# Mutations in a minibinder against a Bacillales DUF2935 protein

The starting design is a 67-residue minibinder that lays its first two helices and their connecting loop against a largely helical site. Its target is a DUF2935 domain-containing protein from Bacillales, possibly represented here by a single domain.

Target sequence: MLFAYGPYQDLRTLDEMRFWKQQEEEHIDVIKELVKDLEPQFVEALDAWKESFTLVLNRITRDIETYIRMNGKSTPAMHQHVMEMARFSLEQSERFLQFLHQMRTTSKAIKGKPTLLTVIDHIARESEYFIGVLQVLKQ

Starting design: RDLLKRIFELIVFLIENQPDSDDFEEVLLKLAEKFFGISSEEFREIYRTLSKDELIEFFRERYEELQ

A model of the two together, with the target as the first chain:
């Protein structure tokens, strides 16, 4: 993916974060629908993850609307805010990957079910892809 | 809604990477019932009679109908 440098970088970063946080939020619903008898502590954790992704998504959406109202002109303050959101979003996805690993290795509802494990691994790889994309955009 | 698109893409991924496992048919059945409104009787019939490519196309057509 070609990295664009200069005044459009902040919008690109926000747009990537919006796209991938939407995907991560939706992946919560997929897990909850597929895993029969998932332990209550994992269901509660997934609900908390979905809420956290929704909050970040709402902030990203508001930032994009502000950027558009400014006709794509990023100020130093806006740039700093976008970088702070990017750092938070990156760290959030890294913690989500750690959670997915913990859940897939300890849940009796998932353990020993190869297709469910494949689904969880697919979800994790999509979050890993986002982390890689965002790391490049931060350069 | 984007969730249905994500489920369709997941179904395609699972069929193309079809693990040789006891839970494959049941996971696919659950996705079909929950997100595509396909009864278990209908799903088991198409699962046993369609090739992989035909099954993917069946889900694609159903996905497009639900848009």
């Amino acid at each position: 993916m070609l990295f664009a440098y200069g005044p459009y970088q902040d919008l690109r970063t926000l747009d990537e974060m919006r796209f991938w946080k939407q995907q991560e939020e939706e992946h919560i619903d997929v897990i909850k629908e597929l895993v029969k008898d998932l332990e209550p502590q994992f269901v509660e954790a997934l609900d908390a993850w979905k809420e956290s992704f929704t909050l970040v998504l709402n902030r990203i959406t508001r930032d994009i609307e502000t950027y558009i109202r400014m006709n794509g002109k990023s100020t130093p303050a806006m740039h700093q805010h976008v970088m702070e959101m990017a750092r938070f979003s990156l760290e959030q996805s890294e913690r989500f990957l750690q959670f997915l690993h913990q859940m897939r290795t300890t849940s009796k509802a998932i353990k020993g079910k190869p297709t469910l494990l494949t689904v969880i691994d697919h979800i994790a790889r999509e979050s890993e892809y986002f982390i890689g994309v965002l790391q490049v955009l931060k350069q | 809604r984007d969730l249905l698109k994500r489920i369709f893409e997941l179904i395609v991924f699972l069929i193309e990477n079809q693990p040789d496992s006891d839970d494959f048919e049941e996971v696919l059945l659950k996705l079909a019932e929950k997100f595509f409104g396909i009864s278990s009787e209908e799903f088991r019939e198409i699962y046993r009679t369609l090739s992989k490519d035909e099954l993917i196309e069946f889900f694609r057509e159903r996905y497009e109908e639900l848009q």

Binder helix 1 runs from target Q23 and E26 across to T118, V119 and H122. The loop and the start of helix 2 meet target K113 through L116, and helix 2 continues past target E33 and L34. All structures and binding effects described here come from computation, and none is an experimental measurement.

Each round mutates the parent sequence, meaning the best design so far. Mutated positions always belong to the binder.

## Round 1

The mutation is F to Y at position 35, in helix 2, where the phenylalanine packs against target E33. Predicted binding goes up, and the variant becomes the parent sequence.

The tyrosine only grazes target D29 and V30, so its contacts do not explain the gain. A hydroxyl may suit this acidic neighborhood better than a bare ring.

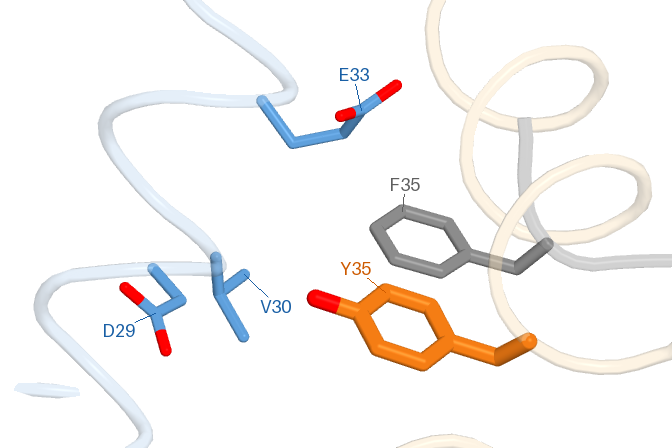
F to Y at position 35 near target D29, V30 and E33, with the old side chain gray, the new one orange and target residues blue. These views use one predicted model apiece and draw its polar contacts as dashes; the text follows the consensus of the predictions, so the two can differ.

## Round 2

The mutation is L to V at position 10, in helix 1, where the leucine rests on target V119 and H122. The result is a much worse predicted binder, and the parent stays.

Valine still touches V119 but no longer reaches H122, and contacts shift elsewhere along helix 1. The shorter side chain probably underfills this spot, and its beta branching is also less favorable in a helix.

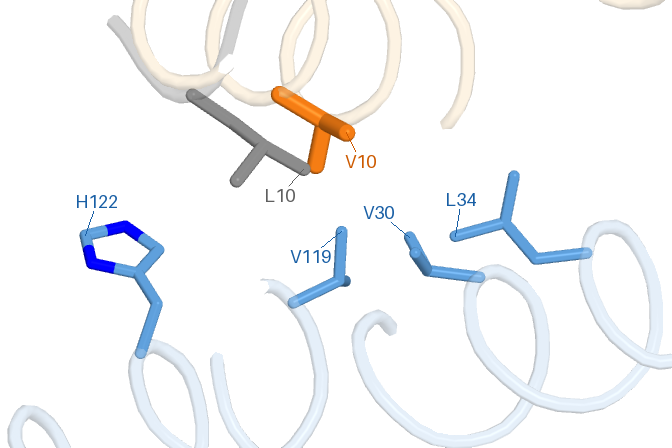
L to V at position 10, with target V30, L34, V119 and H122.

## Round 3

Three mutations come together: L to Y at position 3, D to S at position 23 and K to R at position 34. Binder L3 packs on target E26, and binder K34 on target E33. Binder D23 touches target K113 and hydrogen-bonds to T115 and the backbone of T115 and L116. The modelled interaction loses a great deal of strength, so the parent is kept.

The tyrosine hydrogen-bonds to target H27, and the arginine forms salt bridges with target E26, D29 and E33. The serine, however, scarcely reaches T115 and L116. Its lost hydrogen bonds may outweigh the new contacts, although no mutation is isolated.

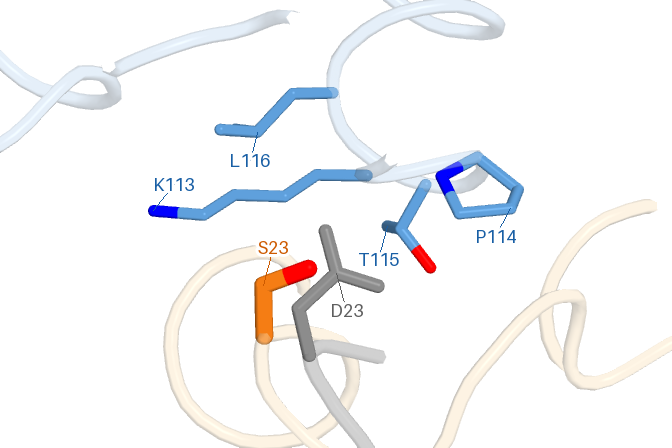
D to S at position 23, with target K113, P114, T115 and L116.

## Round 4

The mutations are E to P at position 9, F to D at position 13 and D to E at position 23. Binder E9 has no stable target contact, F13 packs on target T118, and D23 bonds to target T115 and L116. This set is a winner for predicted binding, and all three mutations carry forward.

The new aspartate hydrogen-bonds to target H122 and forms a salt bridge with R125. The glutamate preserves the contacts at position 23, while the proline just brushes target H122. Binder R6 also gains packing on target W20 and E126. The new charge pair is a plausible contributor, but the credit cannot be divided.

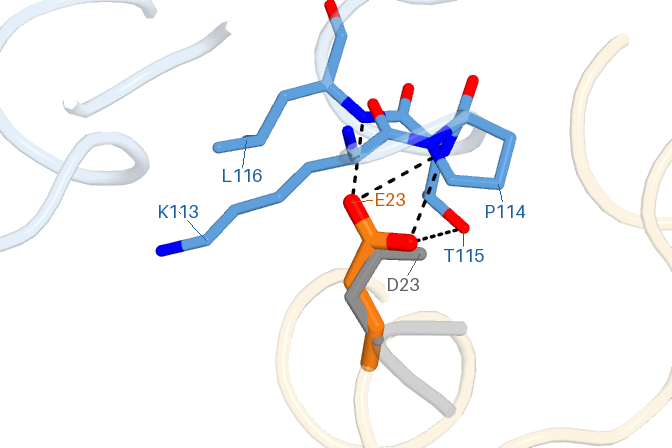
D to E at position 23, with target K113, P114, T115 and L116.

## Round 5

The mutation is L to R at position 3, in helix 1, where the leucine packs on target Q22 and E26. Predicted binding stays about level, and the parent is retained.

The arginine makes only glancing contact with target Q23 and forms no salt bridge with E26. The leucine's packing therefore seems to contribute little.

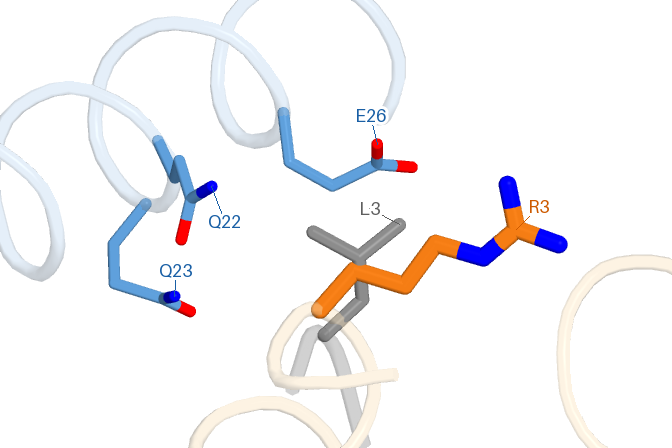
L to R at position 3, with target Q22, Q23 and E26.

## Round 6

The mutations are R to H at position 6 and Y to L at position 35. Binder R6 lies against target F19, W20 and Q23 and forms a salt bridge with E126. Binder Y35 now hydrogen-bonds to target E26 and packs on V30. The pair gives a far worse predicted binder and is dropped.

Histidine keeps F19 and Q23 but loses W20 and E126, and leucine makes no lasting contact. Both helices give up a polar interaction, and either loss could matter.

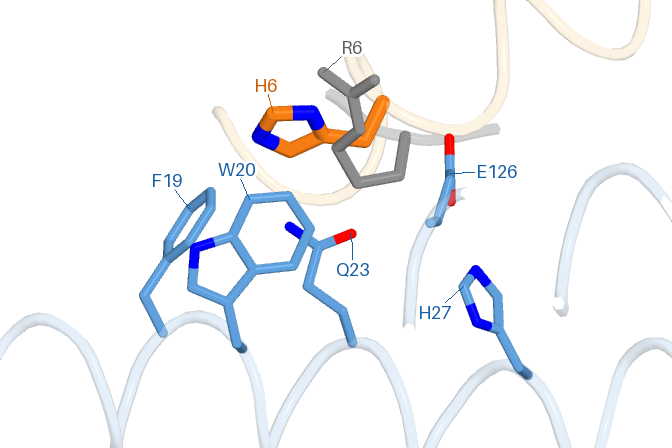
R to H at position 6, with target F19, W20, Q23, H27 and E126.

## Round 7

The mutation is S to A at position 21, in the loop, where the serine lightly touches target T115. The computed interaction loses strength, and the parent stands.

Alanine packs on target P114, but binder Q18 loses its hydrogen bonds to target T115, and binder E23 loses its bond to the backbone of target L116. The serine may help hold the loop in a shape that suits these neighbors.

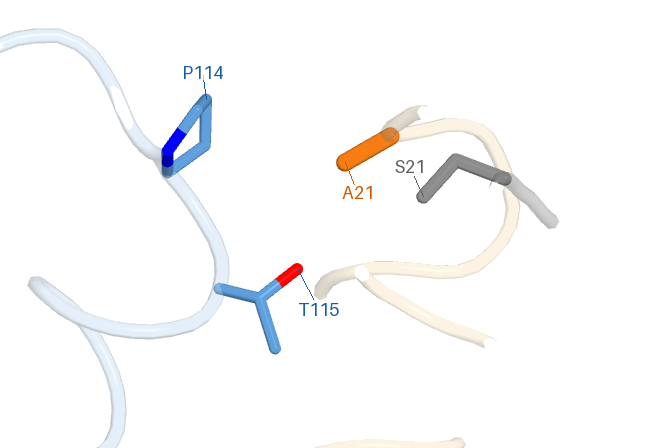
S to A at position 21, with target P114 and T115.

## Round 8

The loop mutations Q to T at position 18 and S to A at position 21 are combined. Binder Q18 hydrogen-bonds to target T115 and T118, while S21 grazes T115. The combination comes out ahead in predicted binding and becomes the parent sequence.

Threonine packs on target P114, T115 and T118 and hydrogen-bonds to T115, while alanine again meets P114. Since alanine alone is unfavorable, threonine makes the difference in this background, perhaps because its compact side chain lets the loop sit closely. Whether it needs the alanine is untested.

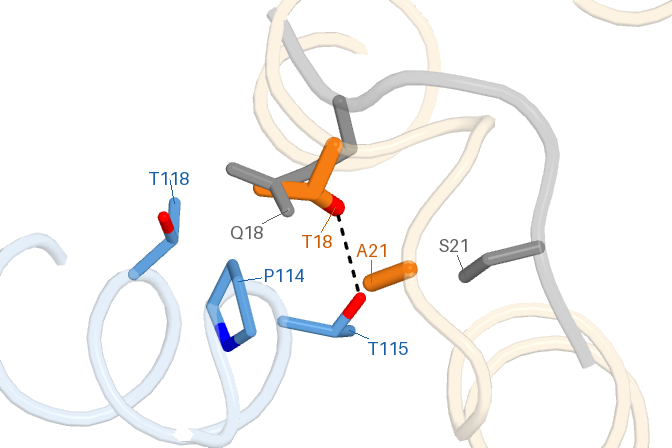
Q to T at position 18 and S to A at position 21, with target P114, T115 and T118.

## Round 9

The mutations are R to K at position 6, L to K at position 31 and K to A at position 34. Binder R6 spans target F19, W20, Q23 and E126, while binder L31 and K34 pack on target L34 and E33, respectively. Predicted binding falls sharply, and the parent is unchanged.

The binder adopts a different pose, in which none of the new residues holds a steady contact. Altering supports on both helices, including placing a charge against a target leucine, probably undermines the original arrangement.

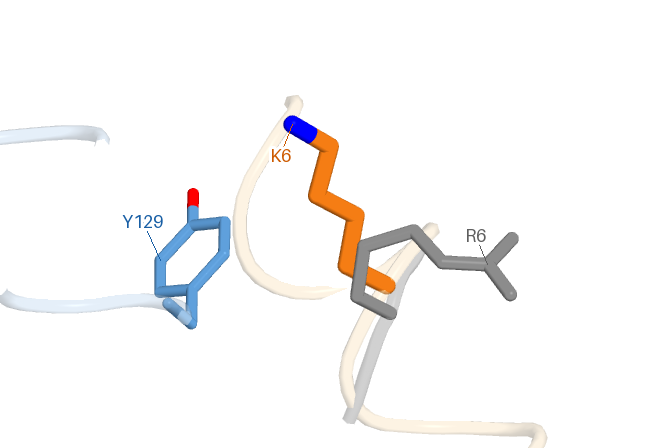
R to K at position 6, with target Y129 and the parent binder superposed on the variant's pose.

## Round 10

The mutation is K to D at position 34, in helix 2, where the lysine packs on target E33. This makes a worse predicted binder and is not kept.

The aspartate still touches E33 but brings like charges together, and binder Y35 loses its hold on target E26 and V30. Repulsion from this acidic stretch is the likely cause.

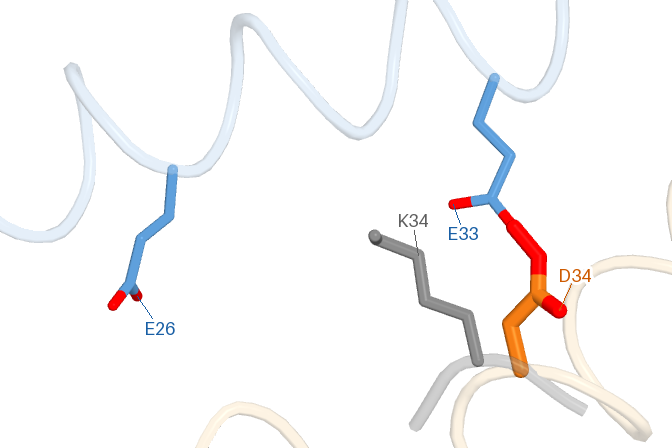
K to D at position 34, with target E26 and E33.

## Round 11

The mutation is E to L at position 23, where the glutamate packs on target K113 and T115 and hydrogen-bonds to the backbone of T115 and L116. The modelled interaction is weaker than that of the parent, which remains in place.

Leucine packs on L116 but cannot accept hydrogen bonds, and binder T18 also loses its bond to target T115. A carboxylate probably suits the backbone NH groups at the start of this target helix, consistent with both aspartate and glutamate bonding there.

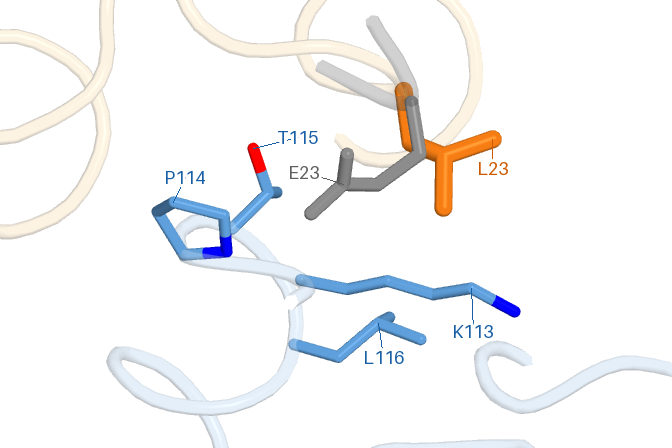
E to L at position 23, with target K113, P114, T115 and L116.

## Round 12

The mutations are D to I at position 2, D to Q at position 13 and V to I at position 27. Binder D2 touches target F19, D13 engages target H122 and R125, and V27 packs on target L34 and T115. The set loses by a wide margin in predicted binding and is discarded.

The isoleucines add packing on target Q23 and L116. Glutamine keeps a hydrogen bond to H122 but cannot form the salt bridge with R125. That loss may matter, though binder R6 and K30 also shed contacts.

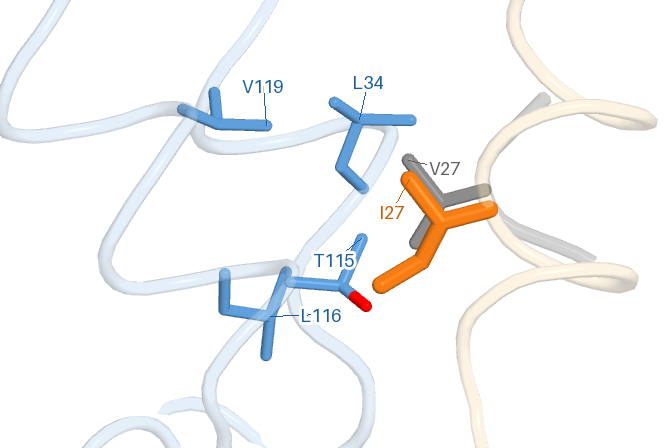
V to I at position 27, with target L34, T115, L116 and V119.

## Round 13

The mutations are R to I at position 6, D to G at position 13 and V to M at position 27. Binder R6 and D13 pair with target E126 and R125, respectively, and V27 rests on target L34 and T115. Predicted binding drops steeply, so the parent continues.

The variant cannot be placed reliably on the target. Removing these salt bridges and putting a flexible glycine into helix 1 are plausible causes, but their effects cannot be separated from that of the methionine.

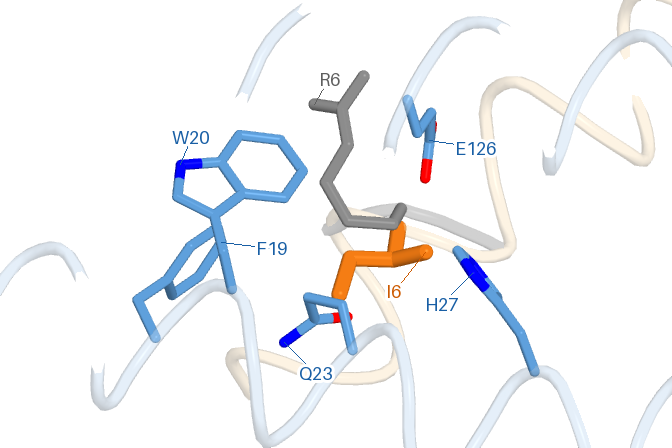
R to I at position 6, with target F19, W20, Q23, H27 and E126 and the variant superposed on the parent's pose.

## Round 14

The mutation is P to F at position 9, in helix 1, where the proline skims target H122. There is essentially no change in predicted binding, and proline stays.

Phenylalanine likewise only skims H122, although some contacts shift elsewhere. Such different side chains performing alike suggests a peripheral position.

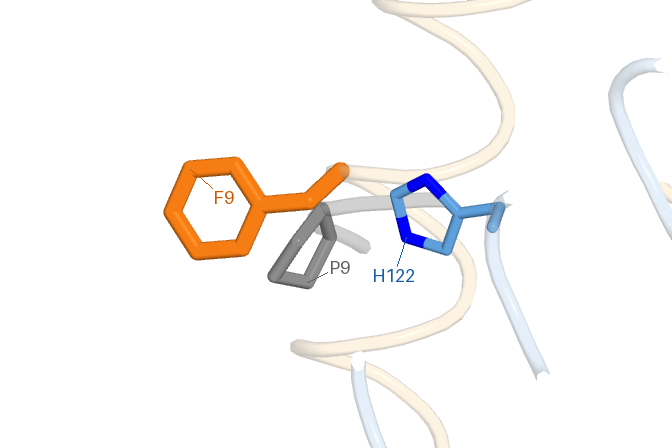
P to F at position 9, with target H122.

## Round 15

Helix 1 receives R to Y at position 6, L to Y at position 10 and D to H at position 13. The original residues bind around target E126, V119 and R125, respectively. The predicted interaction is far weaker, and the parent is retained.

No trustworthy pose emerges. The charges that paired with E126 and R125 are gone, and tyrosine may crowd the space leucine filled, but individual effects are unknown.

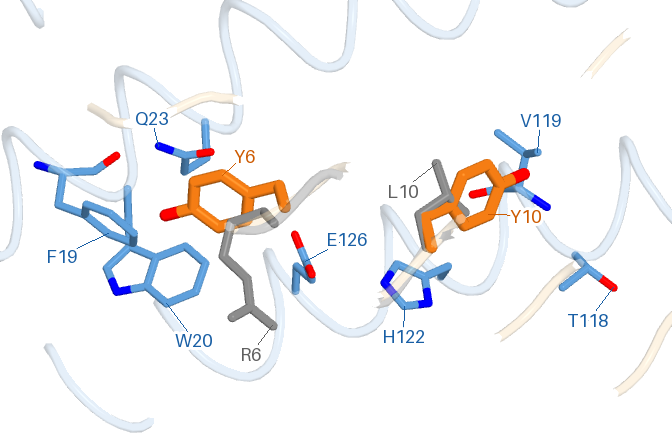
R to Y at position 6 and L to Y at position 10, superposed on the parent's pose, with target F19, W20, Q23, T118, V119, H122 and E126.

## Round 16

The mutation is L to Y at position 14, in helix 1, where the leucine nestles against target T115, T118 and V119. It proves a heavy loser for predicted binding and is rejected.

The variant's placement is uncertain, so no new contacts can be assigned. A large ring with a polar tip probably does not fit this snug site.

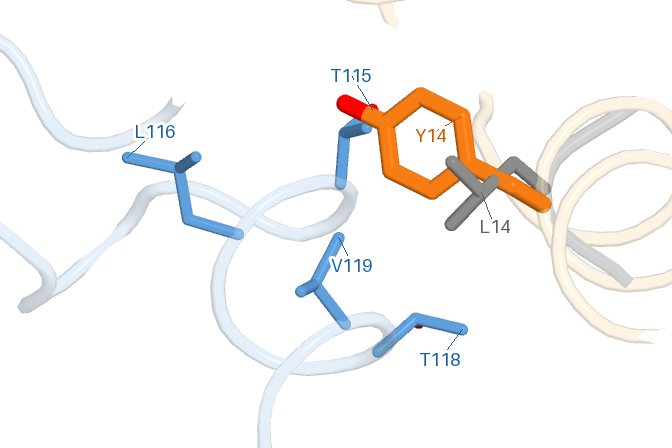
L to Y at position 14, superposed on the parent's pose, with target T115, L116, T118 and V119.

## Final design and target preferences

The best design is the round 8 variant, which differs from the start by carrying P9, D13, T18, A21, E23 and Y35. Its predicted binding is far better than that of the starting design, and its interface is modelled with confidence.

Final design: RDLLKRIFPLIVDLIENTPDADEFEEVLLKLAEKYFGISSEEFREIYRTLSKDELIEFFRERYEELQ

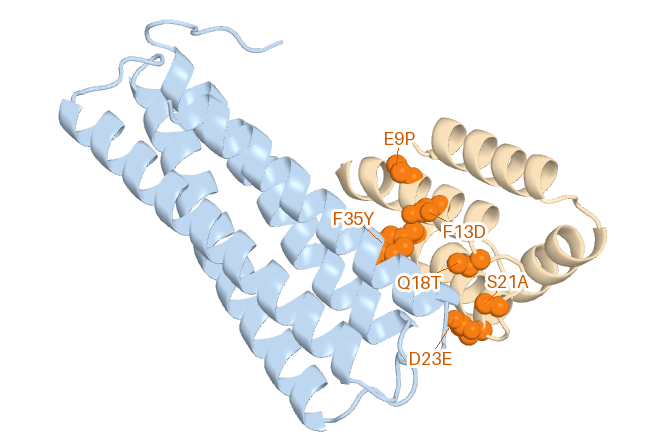
The final complex, with the target pale blue, the binder pale orange and side chains that differ from the start as orange spheres.

The predictions favor closely fitted leucines at binder positions 10 and 14, around target V119, and an acidic residue at position 23 to meet the backbone of target T115 and L116. They also favor retaining binder R6 and D13 opposite target E126 and R125, although those positions change only alongside others.

In the binder loop, T18 with A21 is preferred against target P114 and T115. Along helix 2, the favored design keeps nonpolar V27 and L31 on target L34, with K34 and Y35 facing the target's acidic stretch. Positions 3 and 9 tolerate the single substitutions tried.

The predictions argue against shortening L10, placing a bulky ring at position 14, removing the carboxylate at position 23, introducing A21 while Q18 remains, or setting a negative charge beside target E33.